The binder covered a largely hydrophobic stretch of a Bacteroidaceae beta-hydroxyacyl-(acyl-carrier-protein) dehydratase, FabA/FabZ, where a helix lies between a strand edge and several loops. The starting design, a 94-residue minibinder, laid two helices across this surface.

Target sequence: MRLRDTYYRVWSAHYVSDTPSFHVELLPGCDVYRGHFPGHPVCPGVCNIGMLKECMEEAVGVKLAIETIKQCRMTAVASPEICSELDIRMHIQSLGEARWAVQAKLYDAERTYMEYKGEMKREDGGASEP

Starting binder: MSFKEKIKNYLKALLKFFREFFKEELENAKKYKGEKAINVPRFLVRFDIKEFAELMPEEEKKKFIELVEEEFKKYKEKSGEEVLEILIEKVSKQ

In silico complex, binder last:
């Protein structure tokens, strides 16, 4: 199950070495907003973290699991009504053994909405079984 | 819809979301016993609940946060998934 094309849509992506970036659109029709909150759509923090993970997966080409969260802060309220388009900028560093340090910022021209720092690793094998 | 029903619906939706989009993190928390792996679902649940609570009236926010933190402190060795199940049950019975 993926958030891409239900919660957000990627308009462009740039895979510059250790600093991948994405321009995305938040999709106001996503079912999460029915309960979060009727009449006042607000991006759930875990949806934004899931989006960051999916973007990281695209950048490194493998499925990932979050191994460590060192910092995660919502610095402004995000909503498809406030910021329908966002930029995601990442700084990634291989730690070897299919593990990466990840720093990410979710922002637009007006403000930063989330700052994230942690480590992710390739999912344990067997996920590709038919 | 009542405030209590809104909290219950939110917690159930959060649990479903974790099972769909953080399945590997939940499985790691069960498989690798305790220290690092259990902390990821615990952090994610608490993080989202705190953000959800910011949208509550102050009195309800304080009571909800106290309940959540009390349960996480009480169940130090349970995953975020397990504590979330406990929270859903407590809110449903009250």
């Amino acid at each position: 199950m993926r958030l891409r094309d239900t919660y957000y849509r990627v308009w462009s992506a740039h895979y510059v070495s250790d600093t991948p970036s994405f321009h995305v659109e938040l999709l106001p029709g996503c079912d999460v907003y029915r309960g979060h909150f009727p009449g006042h759509p607000v991006c759930p923090g875990v949806c934004n973290i899931g989006m960051l993970k999916e973007c990281m997966e695209e950048a490194v080409g493998v499925k990932l699991a979050i191994e460590t969260i060192k910092q995660c802060r919502m610095t402004a309220v995000a909503s498809p009504e406030i910021c329908s388009e966002l930029d995601i900028r990442m700084h990634i560093q291989s730690l070897g053994e299919a593990r990466w340090a990840v720093q990410a910022k979710l922002y637009d021209a007006e403000r930063t909405y989330m700052e994230y720092k942690g480590e992710m690793k390739r999912e344990d094998g067997g996920a590709s079984e038919p | 819809m009542s405030f209590k029903e809104k909290i219950k619906n939110y917690l159930k939706a959060l649990l479903k979301f974790f099972r769909e989009f953080f399945k590997e993190e939940l499985e790691n928390a069960k498989k690798y016993k305790g220290e690092k792996a259990i902390n990821v679902p615990r952090f994610l649940v608490r993080f989202d609940i705190k953000e959800f609570a910011e949208l509550m009236p102050e009195e309800e926010k304080k009571k909800f946060i106290e309940l959540v933190e009390e349960e996480f402190k009480k169940y130090k060795e349970k995953s975020g998934e397990e504590v979330l199940e406990i929270l859903i049950e407590k809110v449903s019975k009250q």

All structures and binding effects described here were computed, and none was measured at the bench. Each candidate carried replacements in the binder and was compared with the baseline, the best design up to that point.

## Candidate 1: Glu24Asp

Glu24, in the binder's first helix, touched target Ala65 and Glu123 and hydrogen-bonded to the Asp124 backbone, despite the like charges nearby. With aspartate there, predicted binding was unchanged. The shorter side chain kept only its Glu123 contact, suggesting that the others contributed little. The starting design remained the baseline.

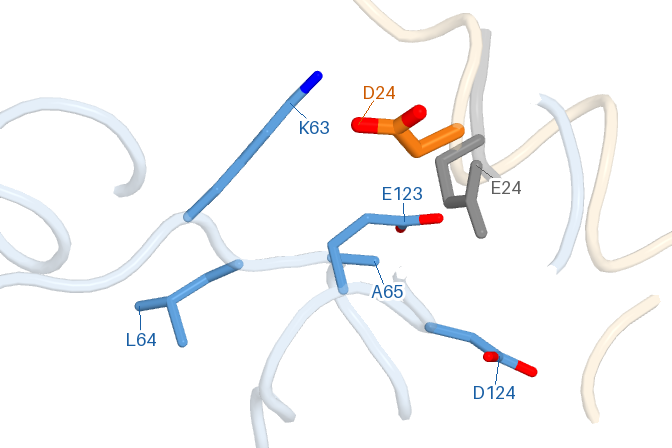
Glu24Asp near target Ala65, Glu123 and Asp124, with the old side chain gray, the new one orange and target residues blue. These views use one predicted model apiece and draw its polar contacts as dashes; some don't hold up in repeat predictions, and the text doesn't count them.

## Candidate 2: Glu25Phe

Neighboring Glu25 formed a salt bridge with target Lys53, lay against Ala65 and Ile66, and hydrogen-bonded to the Ile66 backbone. This candidate was predicted to bind much more weakly. The binder shifted, and Phe25 touched only Ile66. A phenyl ring offers neither charge nor a hydrogen-bond acceptor, which probably explains the loss.

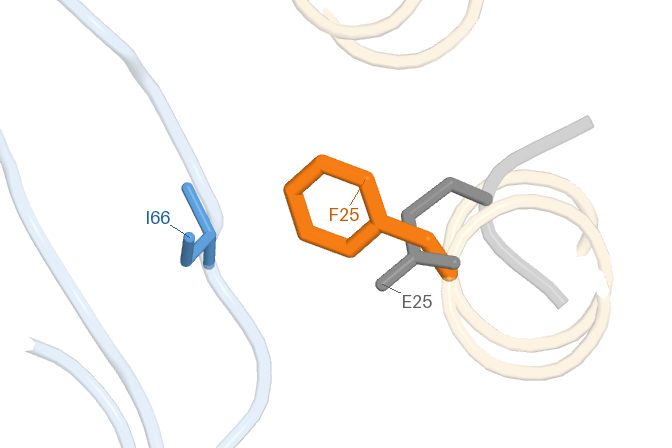
Glu25Phe beside target Ile66, with the old binder laid onto the new pose.

## Candidate 3: Glu20Val, Glu25Val, Phe47Trp

Glu20 grazed target Met1, Glu25 held Lys53 and the Ile66 backbone, and Phe47, in the second helix, rested on target Gly45, Ile49, Cys72 and Met74. Predicted binding was sharply reduced, and the binder could not be placed reliably. Losing the carboxylate at 25 may have been enough, leaving the tryptophan's effect unknown.

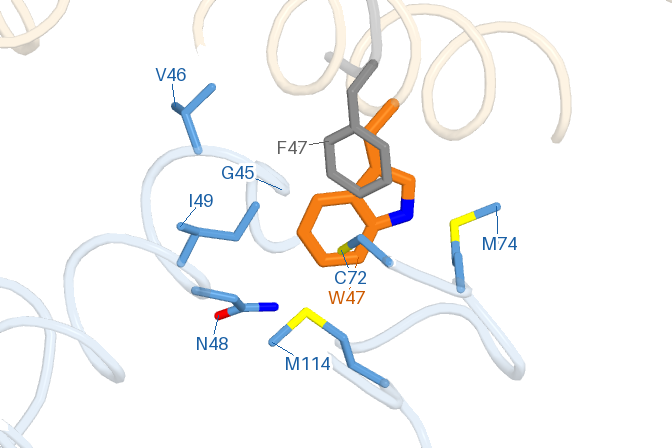
Phe47Trp among target Gly45, Ile49, Cys72 and Met74.

## Candidate 4: Glu25Val

Here valine alone replaced the glutamate that paired with target Lys53. The change was expected to reduce affinity greatly. Val25 made no lasting target contact. With both a small and a large hydrophobic residue faring poorly, the position appeared to need glutamate's polar interactions.

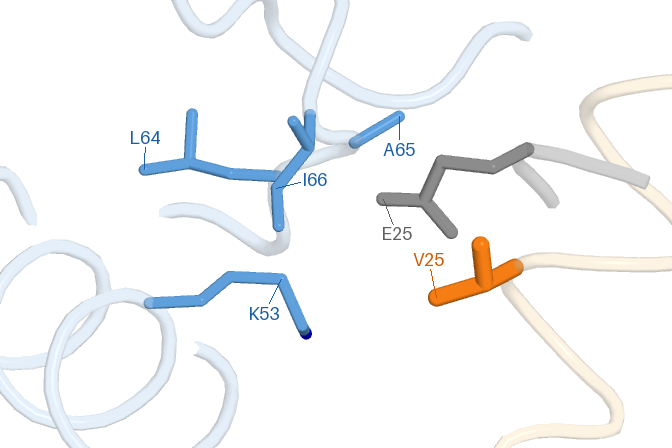
Glu25Val near target Lys53, Ala65 and Ile66.

## Candidate 5: Phe18Trp, Glu51Asp, Leu55Met

Phe18 sat on target Val46, Glu51 on Met74, and Leu55 on Phe37 and Val42. Together the replacements greatly reduced predicted binding. Trp18 and Asp51 only brushed the target, while Met55 kept Phe37 and exchanged Val42 for His40. Looser packing was a plausible cause, though no single replacement could be blamed.

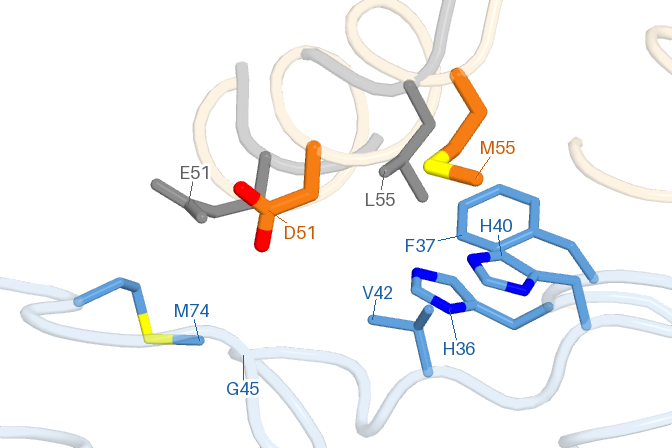
Leu55Met and Glu51Asp near target Phe37, His40, Val42 and Met74.

## Candidate 6: Glu24Gln, Glu25Ile, Phe52Tyr

The two glutamates faced target Glu123 and Lys53, respectively, and Phe52 leaned on target His36 and Phe37. Far weaker binding was predicted, with no dependable arrangement of the complex. This fitted the earlier losses at position 25, although the other replacements may have contributed.

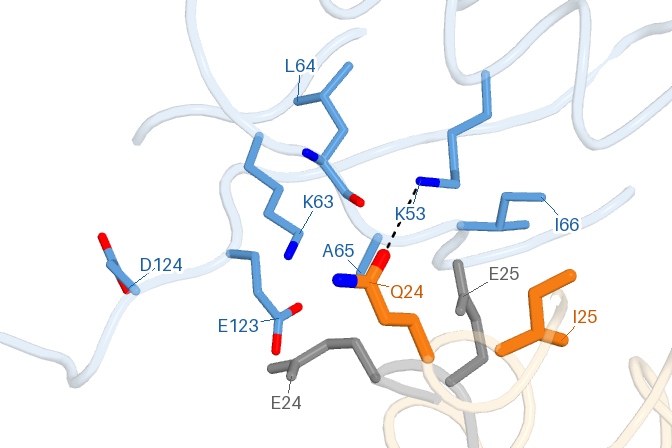
Glu24Gln and Glu25Ile near target Lys53, Ile66, Glu123 and Asp124.

## Candidate 7: Leu44Arg

Leu44 nestled against target Ile49 and Ile69. Arginine was expected to reduce affinity severely, and no reliable binding position emerged. Burying a charge between these isoleucines would probably be costly, since it would lose its water without gaining a partner.

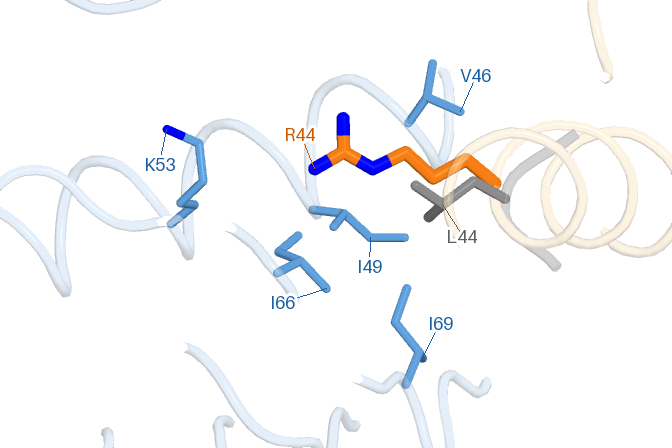
Leu44Arg among target Val46, Ile49, Ile66 and Ile69.

## Candidate 8: Phe47Ala

The Phe47 ring spanned target Gly45, Ile49, Cys72 and Met74. With a methyl group in its place, the binder was predicted to bind far more weakly. Ala47 had no persistent contact with the target, so the likely cost was an unfilled hydrophobic patch.

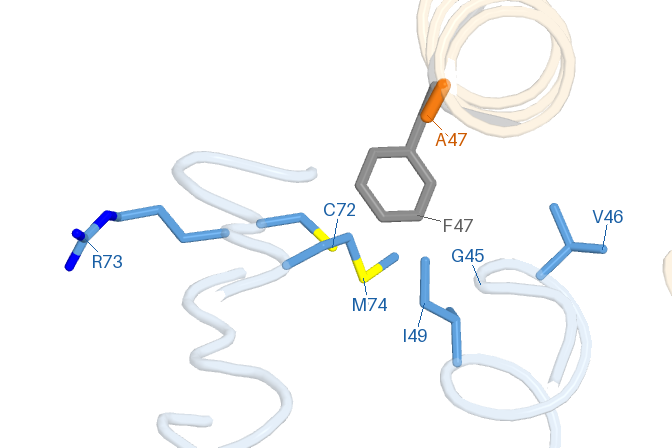
Phe47Ala near target Gly45, Ile49, Cys72 and Met74.

## Candidate 9: Asp48Gln

Asp48 touched target Val46 and hydrogen-bonded to the backbone of Gly45 and Val46, at the start of the target helix. Glutamine improved predicted binding. It kept those interactions and added a hydrogen bond to target His36. Its longer, neutral side chain probably reached farther and was easier to bury. This candidate became the baseline.

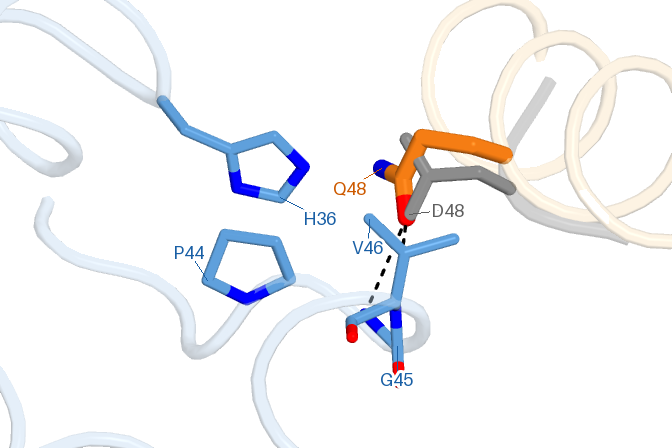
Asp48Gln with target His36, Pro44, Gly45 and Val46.

## Candidate 10: Glu24Asp

In the new baseline, Glu24 still met target Ala65, Glu123 and the Asp124 backbone. Shortening it again left predicted binding essentially unchanged. This time Asp24 formed a salt bridge with target Lys63, while binder Tyr32 lost its bond to Asp124. Contacts at this edge seemed interchangeable, and the replacement was not kept.

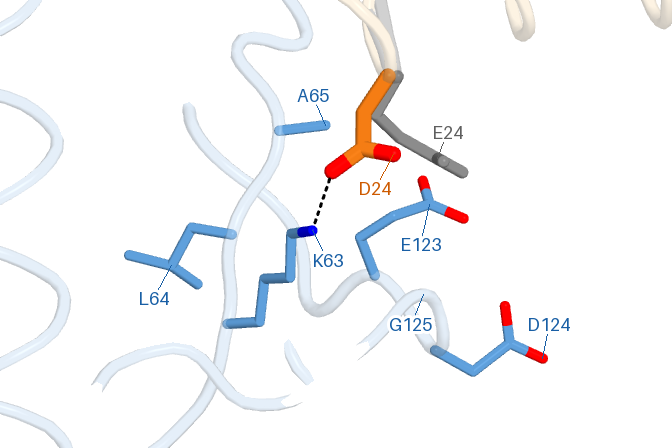
Glu24Asp near target Lys63, Glu123 and Asp124.

## Candidate 11: Phe22Arg, Glu24Gln, Glu51Ser

Phe22 covered target Ile49, Gly50 and Ile66, Glu24 lay by Glu123, and Glu51 now touched Pro44 and bonded to the Gly45 backbone. Predicted binding was drastically reduced, and the binder's placement became uncertain. Arginine on a hydrophobic patch was a reasonable suspect, but it was not tested alone.

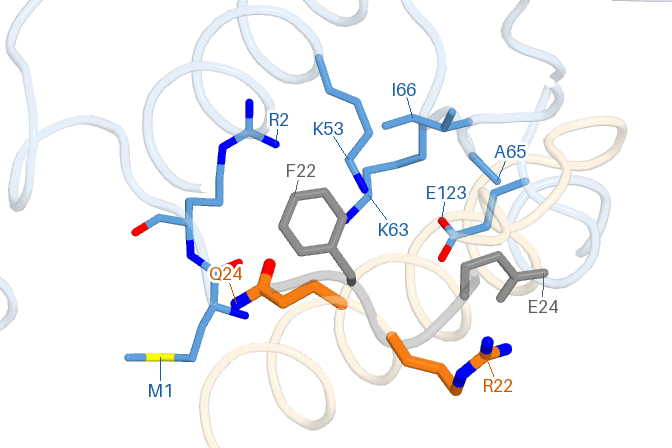
Glu24Gln and Phe22Arg near target Lys53, Ile66 and Glu123, with the variant laid onto the earlier design's pose.

## Candidate 12: Phe18Asp, Lys36Tyr, Leu55Ala

Phe18 contacted target Val46, binder Lys36 skimmed target Glu67, Thr68 and Glu119, and Leu55 touched Phe37. The combination was expected to reduce affinity substantially. Asp18 lost hold of the target, Tyr36 only grazed Glu67, and Ala55 still met Phe37. Binder Gln48 also lost its bonds to target His36 and Gly45, suggesting that the disturbance spread beyond the replaced positions.

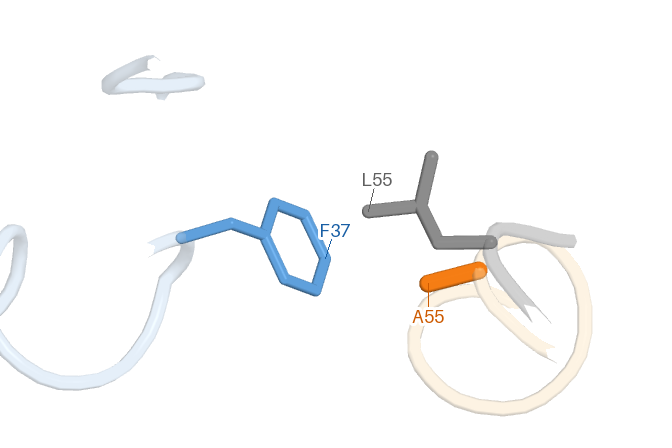
Leu55Ala beside target Phe37.

## Candidate 13: Tyr10Gln, Tyr32Glu, Glu51Gln

Tyr10 rested on target His36, Tyr32 in the binder's loop bonded to Asp124, and Glu51 met Pro44 and the Gly45 backbone. Predicted binding stayed about the same. Gln10 bonded to the target Gly35 backbone, and Glu32 paired with Lys121. Gln51 bonded to the backbone of Cys43 and Gly45 and touched Pro44 and Met74. The new polar contacts may simply have offset those surrendered, and the baseline stood.

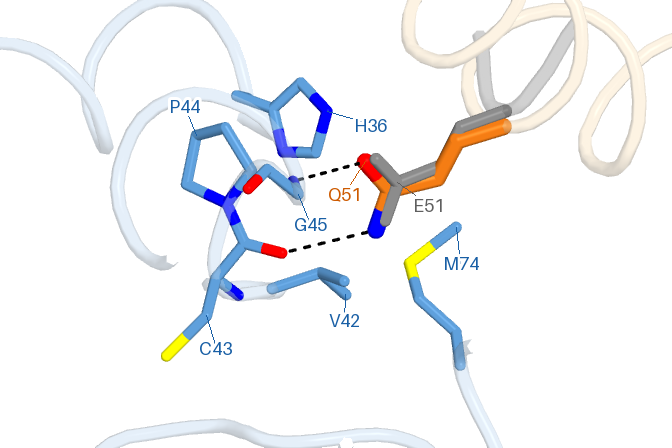
Glu51Gln near target Cys43, Pro44, Gly45 and Met74.

## Candidate 14: Tyr10Gln, Phe21Tyr, Glu51Gln

Tyr10 on target His36 and Glu51 by Pro44 were replaced along with Phe21, which covered target Met1, Arg2 and Leu3 and made a backbone hydrogen bond to Lys53. No appreciable change in binding was predicted. The glutamines repeated their backbone bonds, while Tyr21 kept the packing without the Lys53 bond. Again the extra hydrogen bonds brought no evident benefit, and nothing was carried forward.

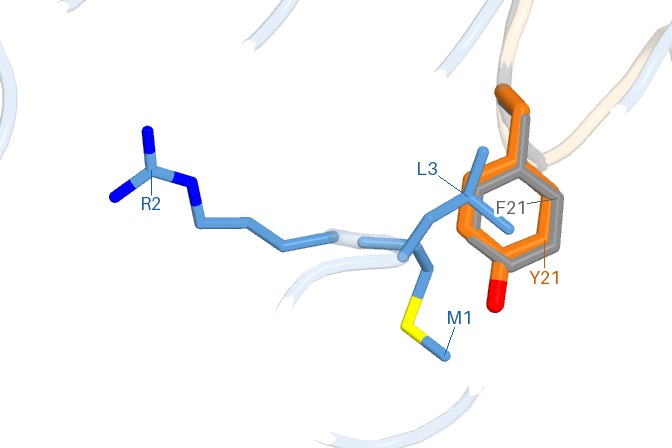
Phe21Tyr against target Met1, Arg2 and Leu3.

## Candidate 15: Phe21Tyr

The ring lying on the target's first three residues now gained a hydroxyl with no accompanying replacement. Predicted binding was unchanged, as was the baseline. Tyr21 covered the same residues but lacked the backbone bond to target Lys53, suggesting that the ring's packing mattered more than that bond.

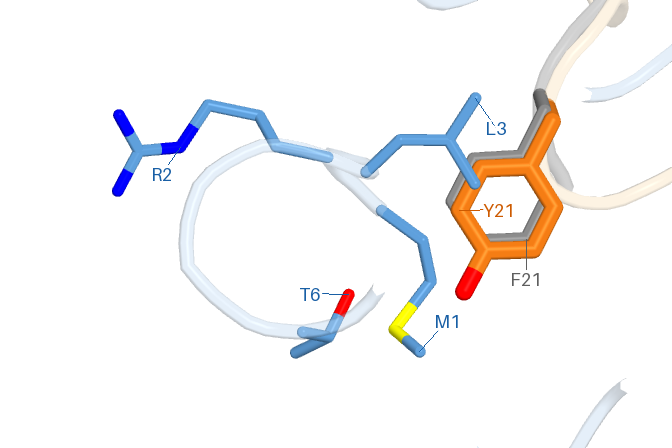
Phe21Tyr near target Met1, Arg2, Leu3 and Thr6.

## Candidate 16: Phe43Val, Glu51Val, Leu55Phe

Phe43 lay on target Ile69 and Cys72, Glu51 met Pro44 and the Gly45 backbone, and Leu55 touched Phe37. This candidate was predicted to bind much more weakly. Val43 lost Cys72, and Val51 touched only Met74. Phe55 extended to target Val42 and Val77, but that apparently could not make up for the lost ring and backbone bond.

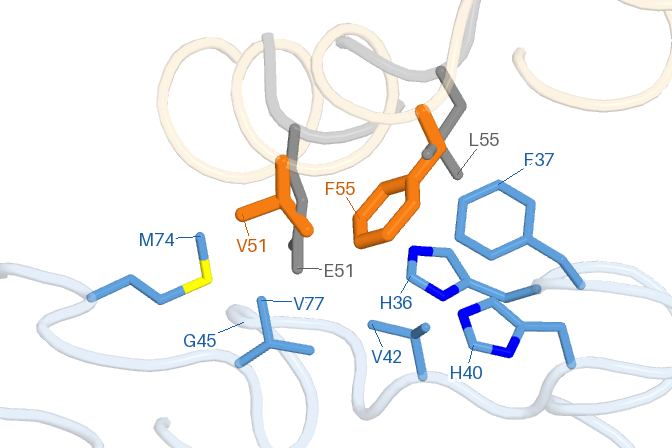
Glu51Val and Leu55Phe near target Phe37, Val42, Met74 and Val77.

## Candidate 17: Tyr10Phe, Phe18Trp, Tyr32Asp

Tyr10 contacted target His36, Phe18 sat on Val46, and Tyr32 bonded to Asp124. A large reduction in affinity was predicted. Neither Phe10 nor Asp32 held a stable contact, and Trp18 scarcely reached Val46. As in candidate 5, the larger ring at 18 seemed to fit poorly, though its effect was not isolated.

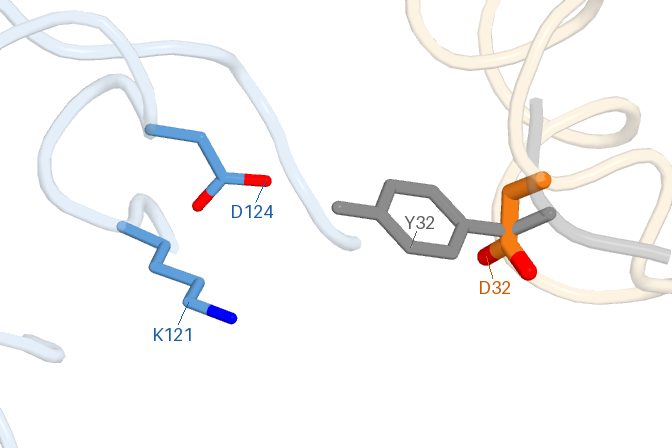
Tyr32Asp near target Lys121 and Asp124.

## Candidate 18: Tyr10Gln, Ala13Trp, Glu51Gln

Tyr10 touched target His36, Ala13 had no regular target contact, and Glu51 met Pro44 and the Gly45 backbone. These replacements were expected to enhance affinity, and all were carried into a new baseline. Trp13 spread over target Val32, Pro44, Val46 and Cys47, while the glutamines again bonded to the target backbone.

Because the glutamine pair had brought no gain in candidates 13 and 14, the tryptophan's added hydrophobic coverage was the likeliest cause. It was never tested alone, however, and may have depended on them.

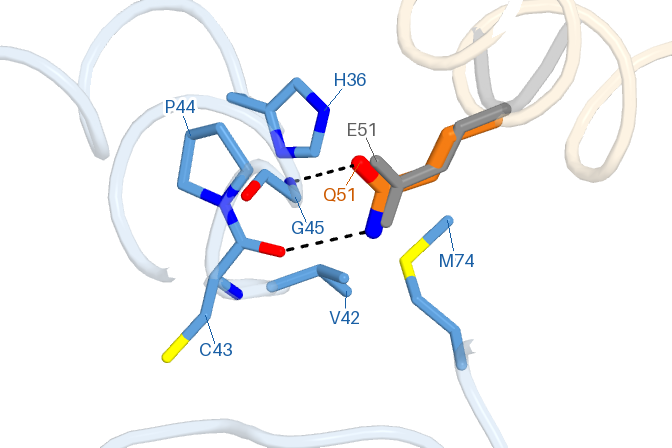
Glu51Gln with target His36, Cys43, Pro44, Gly45 and Met74.

## Candidate 19: Glu25Val

In this baseline, Glu25 still paired with target Lys53 and bonded to the Ile66 backbone. Valine once more reduced predicted binding by a wide margin. It made only glancing contact with Ile66, and binder Trp13 and Phe18 both lost target Val46. The added packing elsewhere apparently could not substitute for this polar anchor.

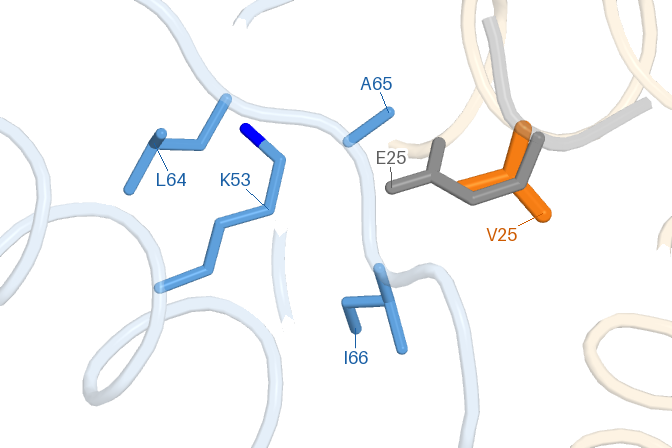
Glu25Val near target Lys53, Ala65 and Ile66.

## The final design

Candidate 18 was the best design overall, with a confidently modelled interface. It carried Tyr10Gln, Ala13Trp, Asp48Gln and Glu51Gln and was predicted to bind more tightly than the starting design.

Final binder: MSFKEKIKNQLKWLLKFFREFFKEELENAKKYKGEKAINVPRFLVRFQIKQFAELMPEEEKKKFIELVEEEFKKYKEKSGEEVLEILIEKVSKQ

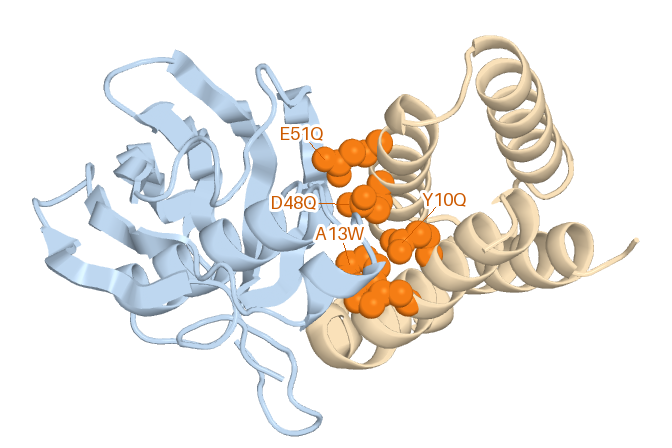
The whole final complex, with the target pale blue, the binder pale orange and the side chains that differ from the start shown as orange spheres.

## What the target wanted

The predictions favored a hydrophobic center flanked by well-placed polar groups. Binder position 44 suited leucine against target Ile49 and Ile69, and position 47 suited a phenyl ring over Gly45, Ile49, Cys72 and Met74. Phenylalanines at 17, 18, 22 and 43 extended this surface, although none was tested individually. Tryptophan at 13 appeared to add useful coverage around target Pro44 and Val46.

Among the polar positions, the predictions favored glutamate at 25, pairing with target Lys53 and the Ile66 backbone, and glutamine at 48, bridging target His36 and the start of the target helix. Glutamines at 10 and 51 were compatible with this arrangement but showed no benefit of their own. The edges were more forgiving, accepting phenylalanine or tyrosine at 21 and glutamate or aspartate at 24.

The clearest things to avoid were a hydrophobic residue at 25, arginine at 44 and a small side chain at 47. Combinations that disturbed the phenylalanines at 18, 22 or 43 were also predicted to bind far more weakly.